Designing a minibinder against a Rho termination factor N-terminal domain-containing protein

Target sequence: MKVKNITNGPKGVNSVDGPVEIPAGETVEVEMTDAEVASSKRMKWFEFSGSASADAGEPKLDRDDLKKQADELGLEYPGNISNVKLKEMIDAKLAS

Starting binder sequence: GPSPEEVAEEAARLARERGSVAGTFYIAMYMADNLTKEQGTAMFEKYRSYFSEEFQERLRYVIEDLN

This is the structural model for those sequences.
């Protein structure tokens, strides 16, 4: 999901990987739960671009799919691992 | 929910433990959900000493963007 900070100062969002600071006027790709997106929308500091899926060709990380892939590869990971880190582990395993 | 003082204390604790971004985001959520810009300004002024200069600068930007 792309999140643009439309204000004149830095603002934070809670990503699945923890707090992420978005500089003023910048757009950052962050992964957020629906609940966190709703909470951040209430502040009216952000524009949430298009679809959370990357309709412009950027793939969306699906946690269930990532867990399935990791399990098939025999990877061990903490239950609170981020989707980005889990994808990195999967890619690293496939490349080796 | 938590009092303004409890929120300020928790935000300061988070800033020490997880960094200023976590702390300012915590108090920013509270202010945006519960306070007007005027009320947020008053809270900031009252509990300013709880926070570092960096935290105060970030929080000032949050308060300016409240309703």

All structures and binding effects here are computed predictions, not experimental measurements.

The reference, meaning the best design so far, is initially the starting binder, which has no reliable placement on the target and thus no assignable contacts. Judge the Y61K variant, in the binder's fourth helix: does binding drop?

Prediction: Yes, it drops. The variant is also unplaced, so no contact explains the loss.

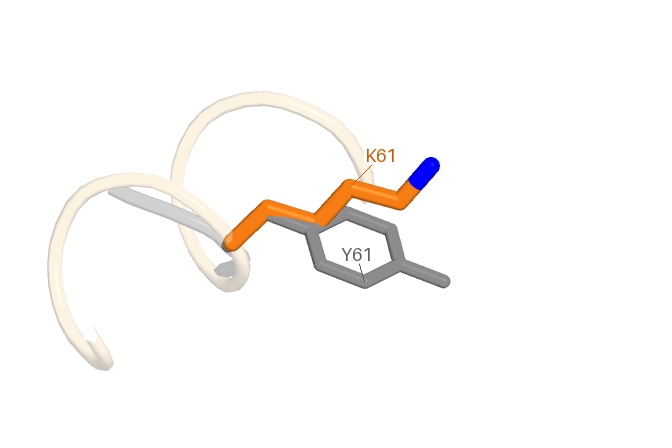
Y61K with the old binder overlaid on the new pose and no target residue near enough to draw; close-ups show old side chains gray, new ones orange and target residues blue. These views use one predicted model apiece and draw its polar contacts as dashes; the text follows the consensus of the predictions, so the two can differ.

Binder D65, in the same helix, has no known partner either. Could D65S cost the binder some of its grip?

Prediction: Yes, the grip loosens. Serine removes a negative charge, but without a dependable pose the cause stays open.

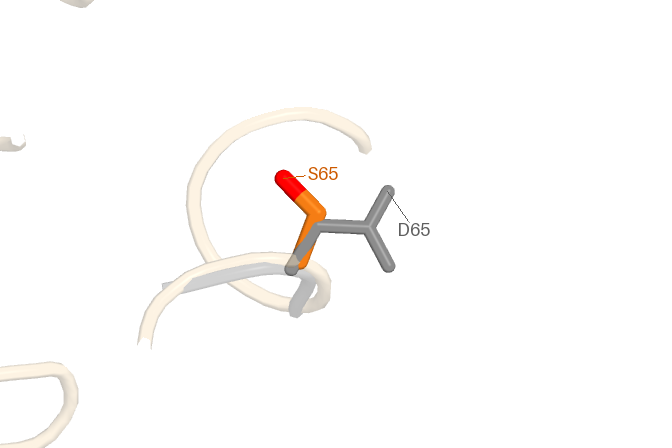
D65S, old binder overlaid on the new pose, with no target residue near enough to draw.

Binder V21, in the second helix, likewise lacks assigned contacts. Is binding impaired by V21I?

Prediction: No, it's roughly preserved. The slightly larger hydrophobic side chain leaves the docking uncertain, and V21 stays.

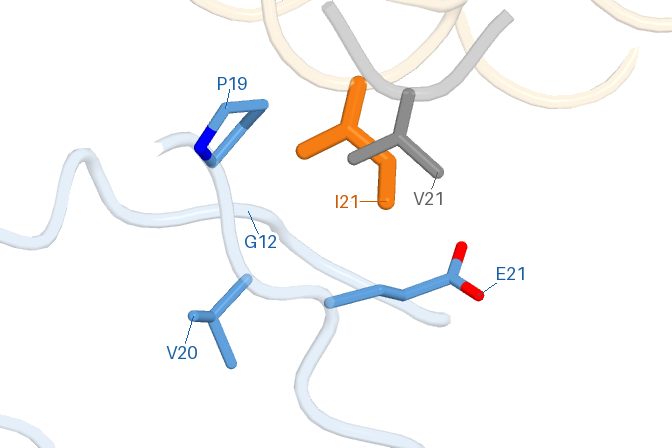
V21I with target G12, P19, V20 and E21.

Binder A28 sits in the second helix and L66 in the terminal loop, neither with known partners. Choose one label for A28N plus L66F: beneficial, detrimental, or neutral.

Prediction: Detrimental. No trustworthy pose emerges, and the two effects cannot be separated.

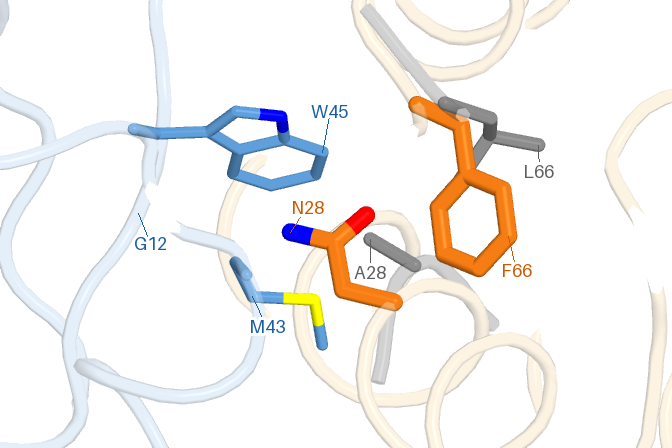
A28N and L66F with target G12, M43 and W45.

Binder M29, in the second helix, also has no established contact. Can you tell me how binding shifts, if at all, with M29F?

Prediction: It hardly shifts. The aromatic ring brings no settled placement, and the starting binder remains the reference.

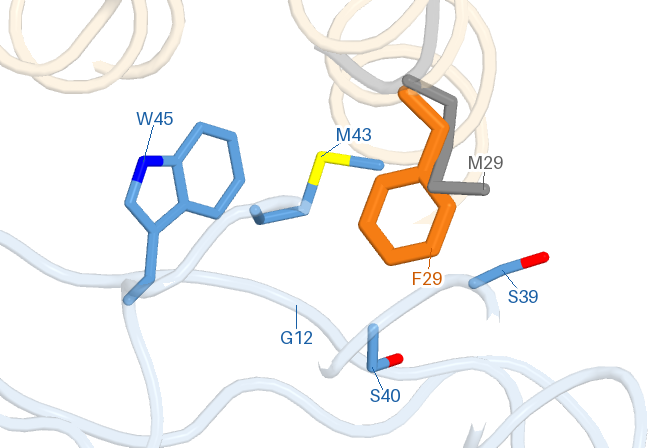
M29F with target G12, S39, S40, M43 and W45.

Binder V21 and F25, a helical turn apart, have no defined partners. Judge the variant combining V21T and F25M: does binding drop?

Prediction: No, it climbs, and this becomes the reference. A credible pose appears, with T21 against target P19 and E21, and M25 along target G12, V13 and N14. A small polar residue and a flexible one may fit these strands better, though this variant cannot divide the credit.

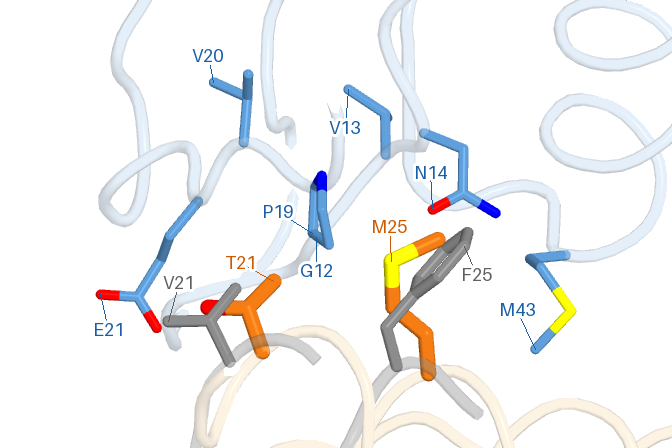
V21T and F25M with target G12, V13, N14, P19, V20, E21 and M43.

Binder M25 now rests on target G12, V13 and N14. Could M25F cost some grip?

Prediction: Yes, the grip loosens, and M25 stays. The pose becomes unreliable, so V21T alone is insufficient. A rigid ring is probably too bulky against this strand.

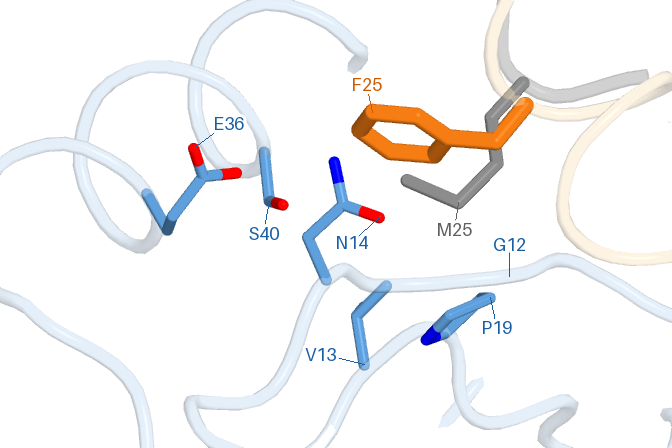
M25F with target G12, V13, N14, P19, E36 and S40.

Is binding impaired by M25N, replacing that same methionine along target G12, V13 and N14?

Prediction: Not at all; it's enhanced, and N25 is carried forward. It touches target G12 and hydrogen-bonds to N14 and the backbone of V13. Binder T21 also gains target V20, while binder A28 and M29 reach target W45 and M43, respectively. The short amide probably satisfies the strand's polar groups and lets the helix settle closer.

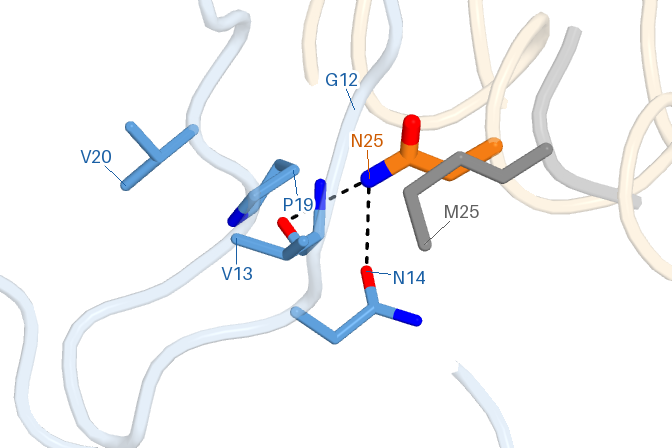
M25N with target G12, V13, N14, P19 and V20.

Binder M29 leans on M43 in a target helix. Is M29Q beneficial, detrimental, or neutral?

Prediction: Beneficial, and Q29 joins the reference. It still touches target M43, so the contacts don't explain the gain. A polar tip may suit the surroundings, which include target E36 and S39.

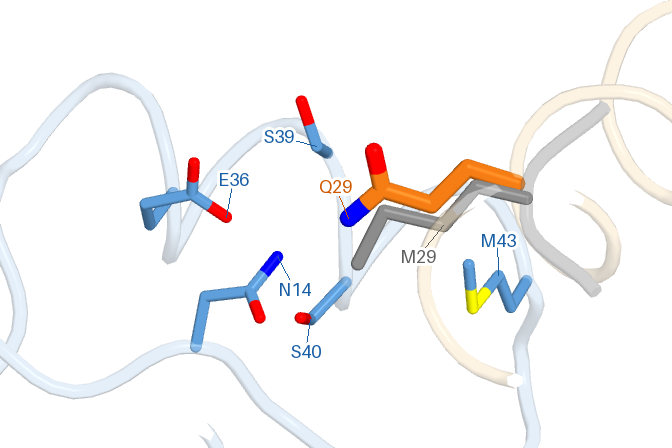
M29Q with target N14, E36, S39, S40 and M43.

Binder F44, in the third helix, makes no consistent target contact. How does binding shift, if at all, with F44Y?

Prediction: It doesn't shift appreciably, and F44 stays. Tyrosine finds no lasting partner either, presumably because the position lies outside the interface.

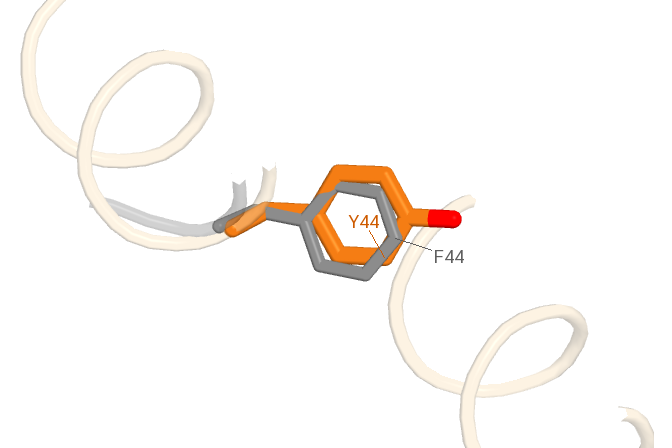
F44Y, with no target residue near enough to draw.

Binder T21 nestles against target P19, V20 and E21. Judge the T21F variant: does binding drop?

Prediction: Yes, it drops sharply. Phenylalanine keeps only target E21, suggesting that the ring cannot fit where threonine lies close to the strand.

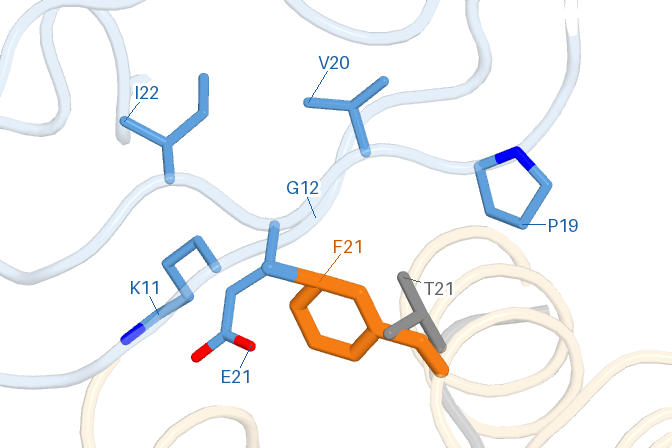
T21F with target K11, G12, P19, V20, E21 and I22.

Binder Q29 touches target M43, and binder V62, in the fourth helix, meets target W45. Could Q29M with V62W cost some grip?

Prediction: Yes, the grip loosens greatly, and no dependable pose survives. The earlier design with N25 and M29 did dock, which points to V62W. Tryptophan likely crowds target W45.

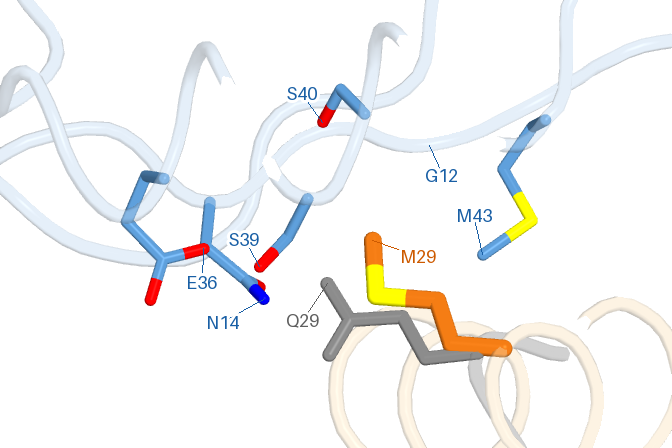
Q29M with target G12, N14, E36, S39, S40 and M43.

Binder R58, in the fourth helix, touches target P10 and E21, forming a salt bridge with the latter. Is binding impaired by R58K?

Prediction: No, it's essentially preserved, and R58 stays for now. Lysine loses target P10 but keeps the salt bridge, suggesting that either positive side chain serves.

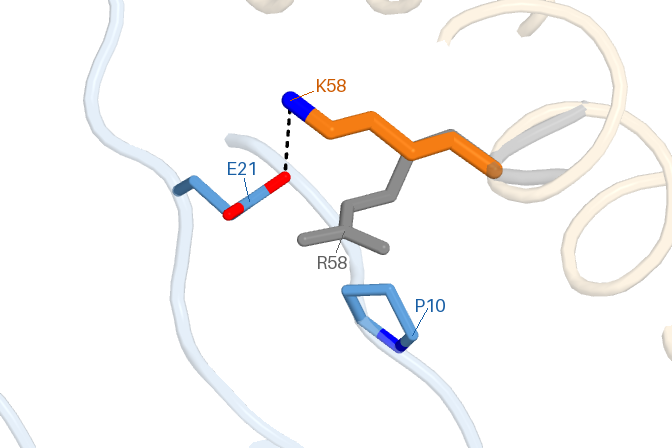
R58K with target P10 and E21, old binder overlaid on the new pose.

Binder Q29 lies against target M43. Which label fits Q29K: beneficial, detrimental, or neutral?

Prediction: Neutral, so Q29 remains. Lysine keeps target M43, adding a salt bridge to E36 and a hydrogen bond to S39. These bring no clear gain, perhaps because stripping water from charged groups offsets their attraction.

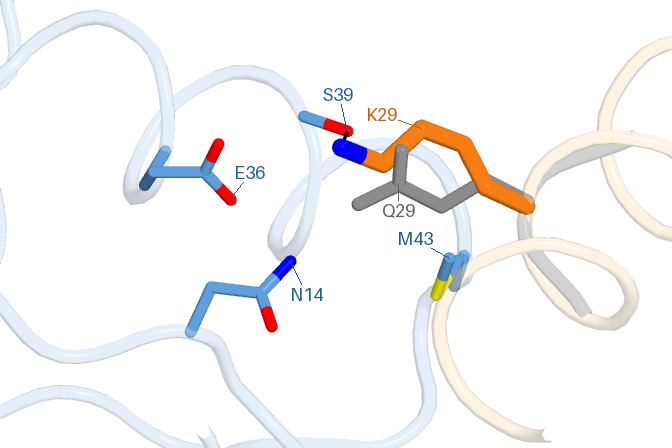
Q29K with target N14, E36, S39 and M43, old binder overlaid on the new pose.

Binder R58 touches target P10 and pairs with E21. Binder D65 contacts target T7, K11 and W45, with a salt bridge to K11 and a backbone hydrogen bond to W45. How does binding shift, if at all, with R58K plus D65N?

Prediction: It shifts far downward, and the placement becomes uncertain. R58K alone is tolerated, so D65N is the likely cause: a neutral amide cannot form the salt bridge to target K11.

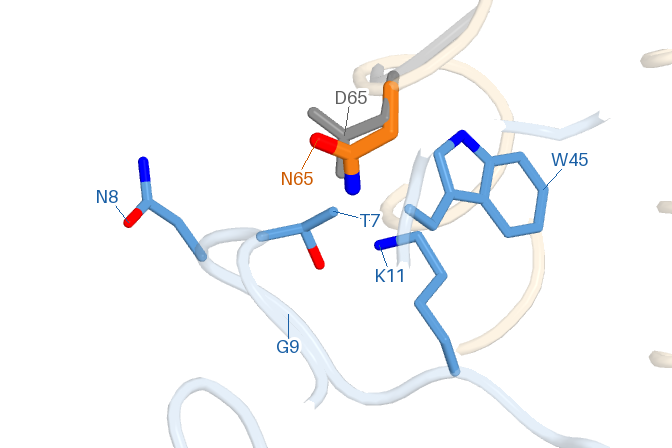
D65N with target T7, N8, G9, K11 and W45, the variant overlaid on the earlier pose.

Binder T24, in the second helix, and R48 and S49, in the third, have no persistent target contacts, while R58 meets target P10 and E21. Judge the variant combining T24M, R48K, S49D and R58K: does binding drop?

Prediction: No, it climbs, and all four enter the reference. K58 retains target P10 and the E21 salt bridge; the other three still lack stable contacts. Elsewhere, binder Q29 hydrogen-bonds to target S39, binder Y61 reaches target N8, and binder V62 meets target K11. A subtle adjustment of the helices may be responsible, but no single substitution can be credited.

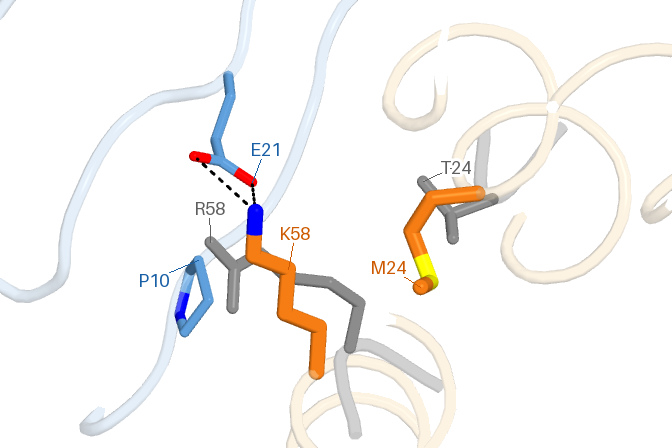
R58K and T24M with target P10 and E21.

Binder D65 holds target T7, K11 and W45, while binder L66 only grazes W45. Could D65E with L66F cost some grip?

Prediction: Yes, the grip loosens severely, leaving no reliable pose. Glutamate keeps the charge but may overreach, or phenylalanine may crowd target W45; neither is tested alone.

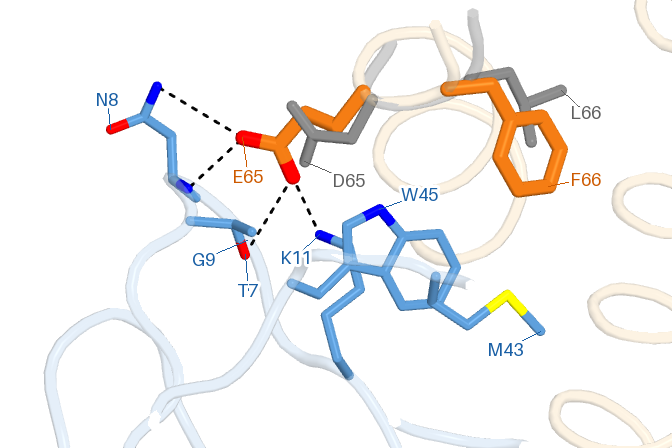
D65E and L66F with target T7, N8, G9, K11, M43 and W45.

Binder Q29 hydrogen-bonds to target S39 and touches M43; binder K58 rests on target P10 and pairs with E21. Is binding impaired by Q29E plus K58E?

Prediction: Yes, heavily impaired, and the docking becomes unreliable. Binder E58 would face target E21, and binder E29 would lie near target E36, so charge repulsion is plausible at either site.

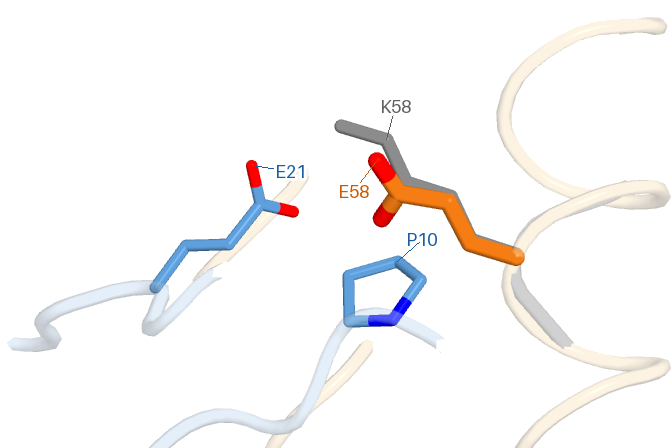
K58E with target P10 and E21, the variant overlaid on the earlier pose.

The best design overall carries V21T, T24M, F25N, M29Q, R48K, S49D and R58K. It has a confidently modelled interface and is predicted to bind far better than the starting binder.

Final binder sequence: GPSPEEVAEEAARLARERGSTAGMNYIAQYMADNLTKEQGTAMFEKYKDYFSEEFQEKLRYVIEDLN

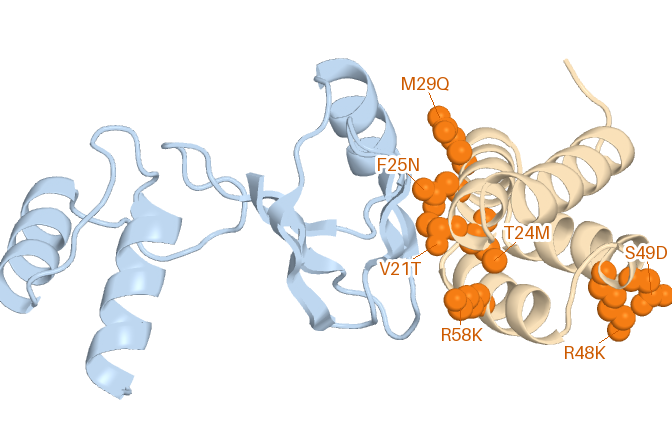
The final complex, with the target pale blue, the binder pale orange and side chains that differ from the start as orange spheres.

What does this target want from a binder? Along the binder's second helix, the predictions favor a small residue such as threonine at 21 against target P19, V20 and E21, and asparagine at 25 to hydrogen-bond with target V13 and N14. Position 29 suits a long, polar-tipped glutamine or lysine beside target S39 and M43. Binder A28 and A32 lie against target W45, and binder D33 pairs with target R42, though none of these three is varied alone.

Along the fourth helix, the predictions favor a positive charge at 58 for target E21, a compact valine at 62 against target K11 and W45, and aspartate at 65 for target K11. Binder Y61 covers target N8, G9 and P10 and makes a backbone hydrogen bond to K11. The predictions argue against aromatic bulk at 21, 25 or 62 and against neutralizing 65. Less certainly, since these are tested only in pairs, they disfavor acids at 29 and 58, a longer acid at 65 and phenylalanine at 66.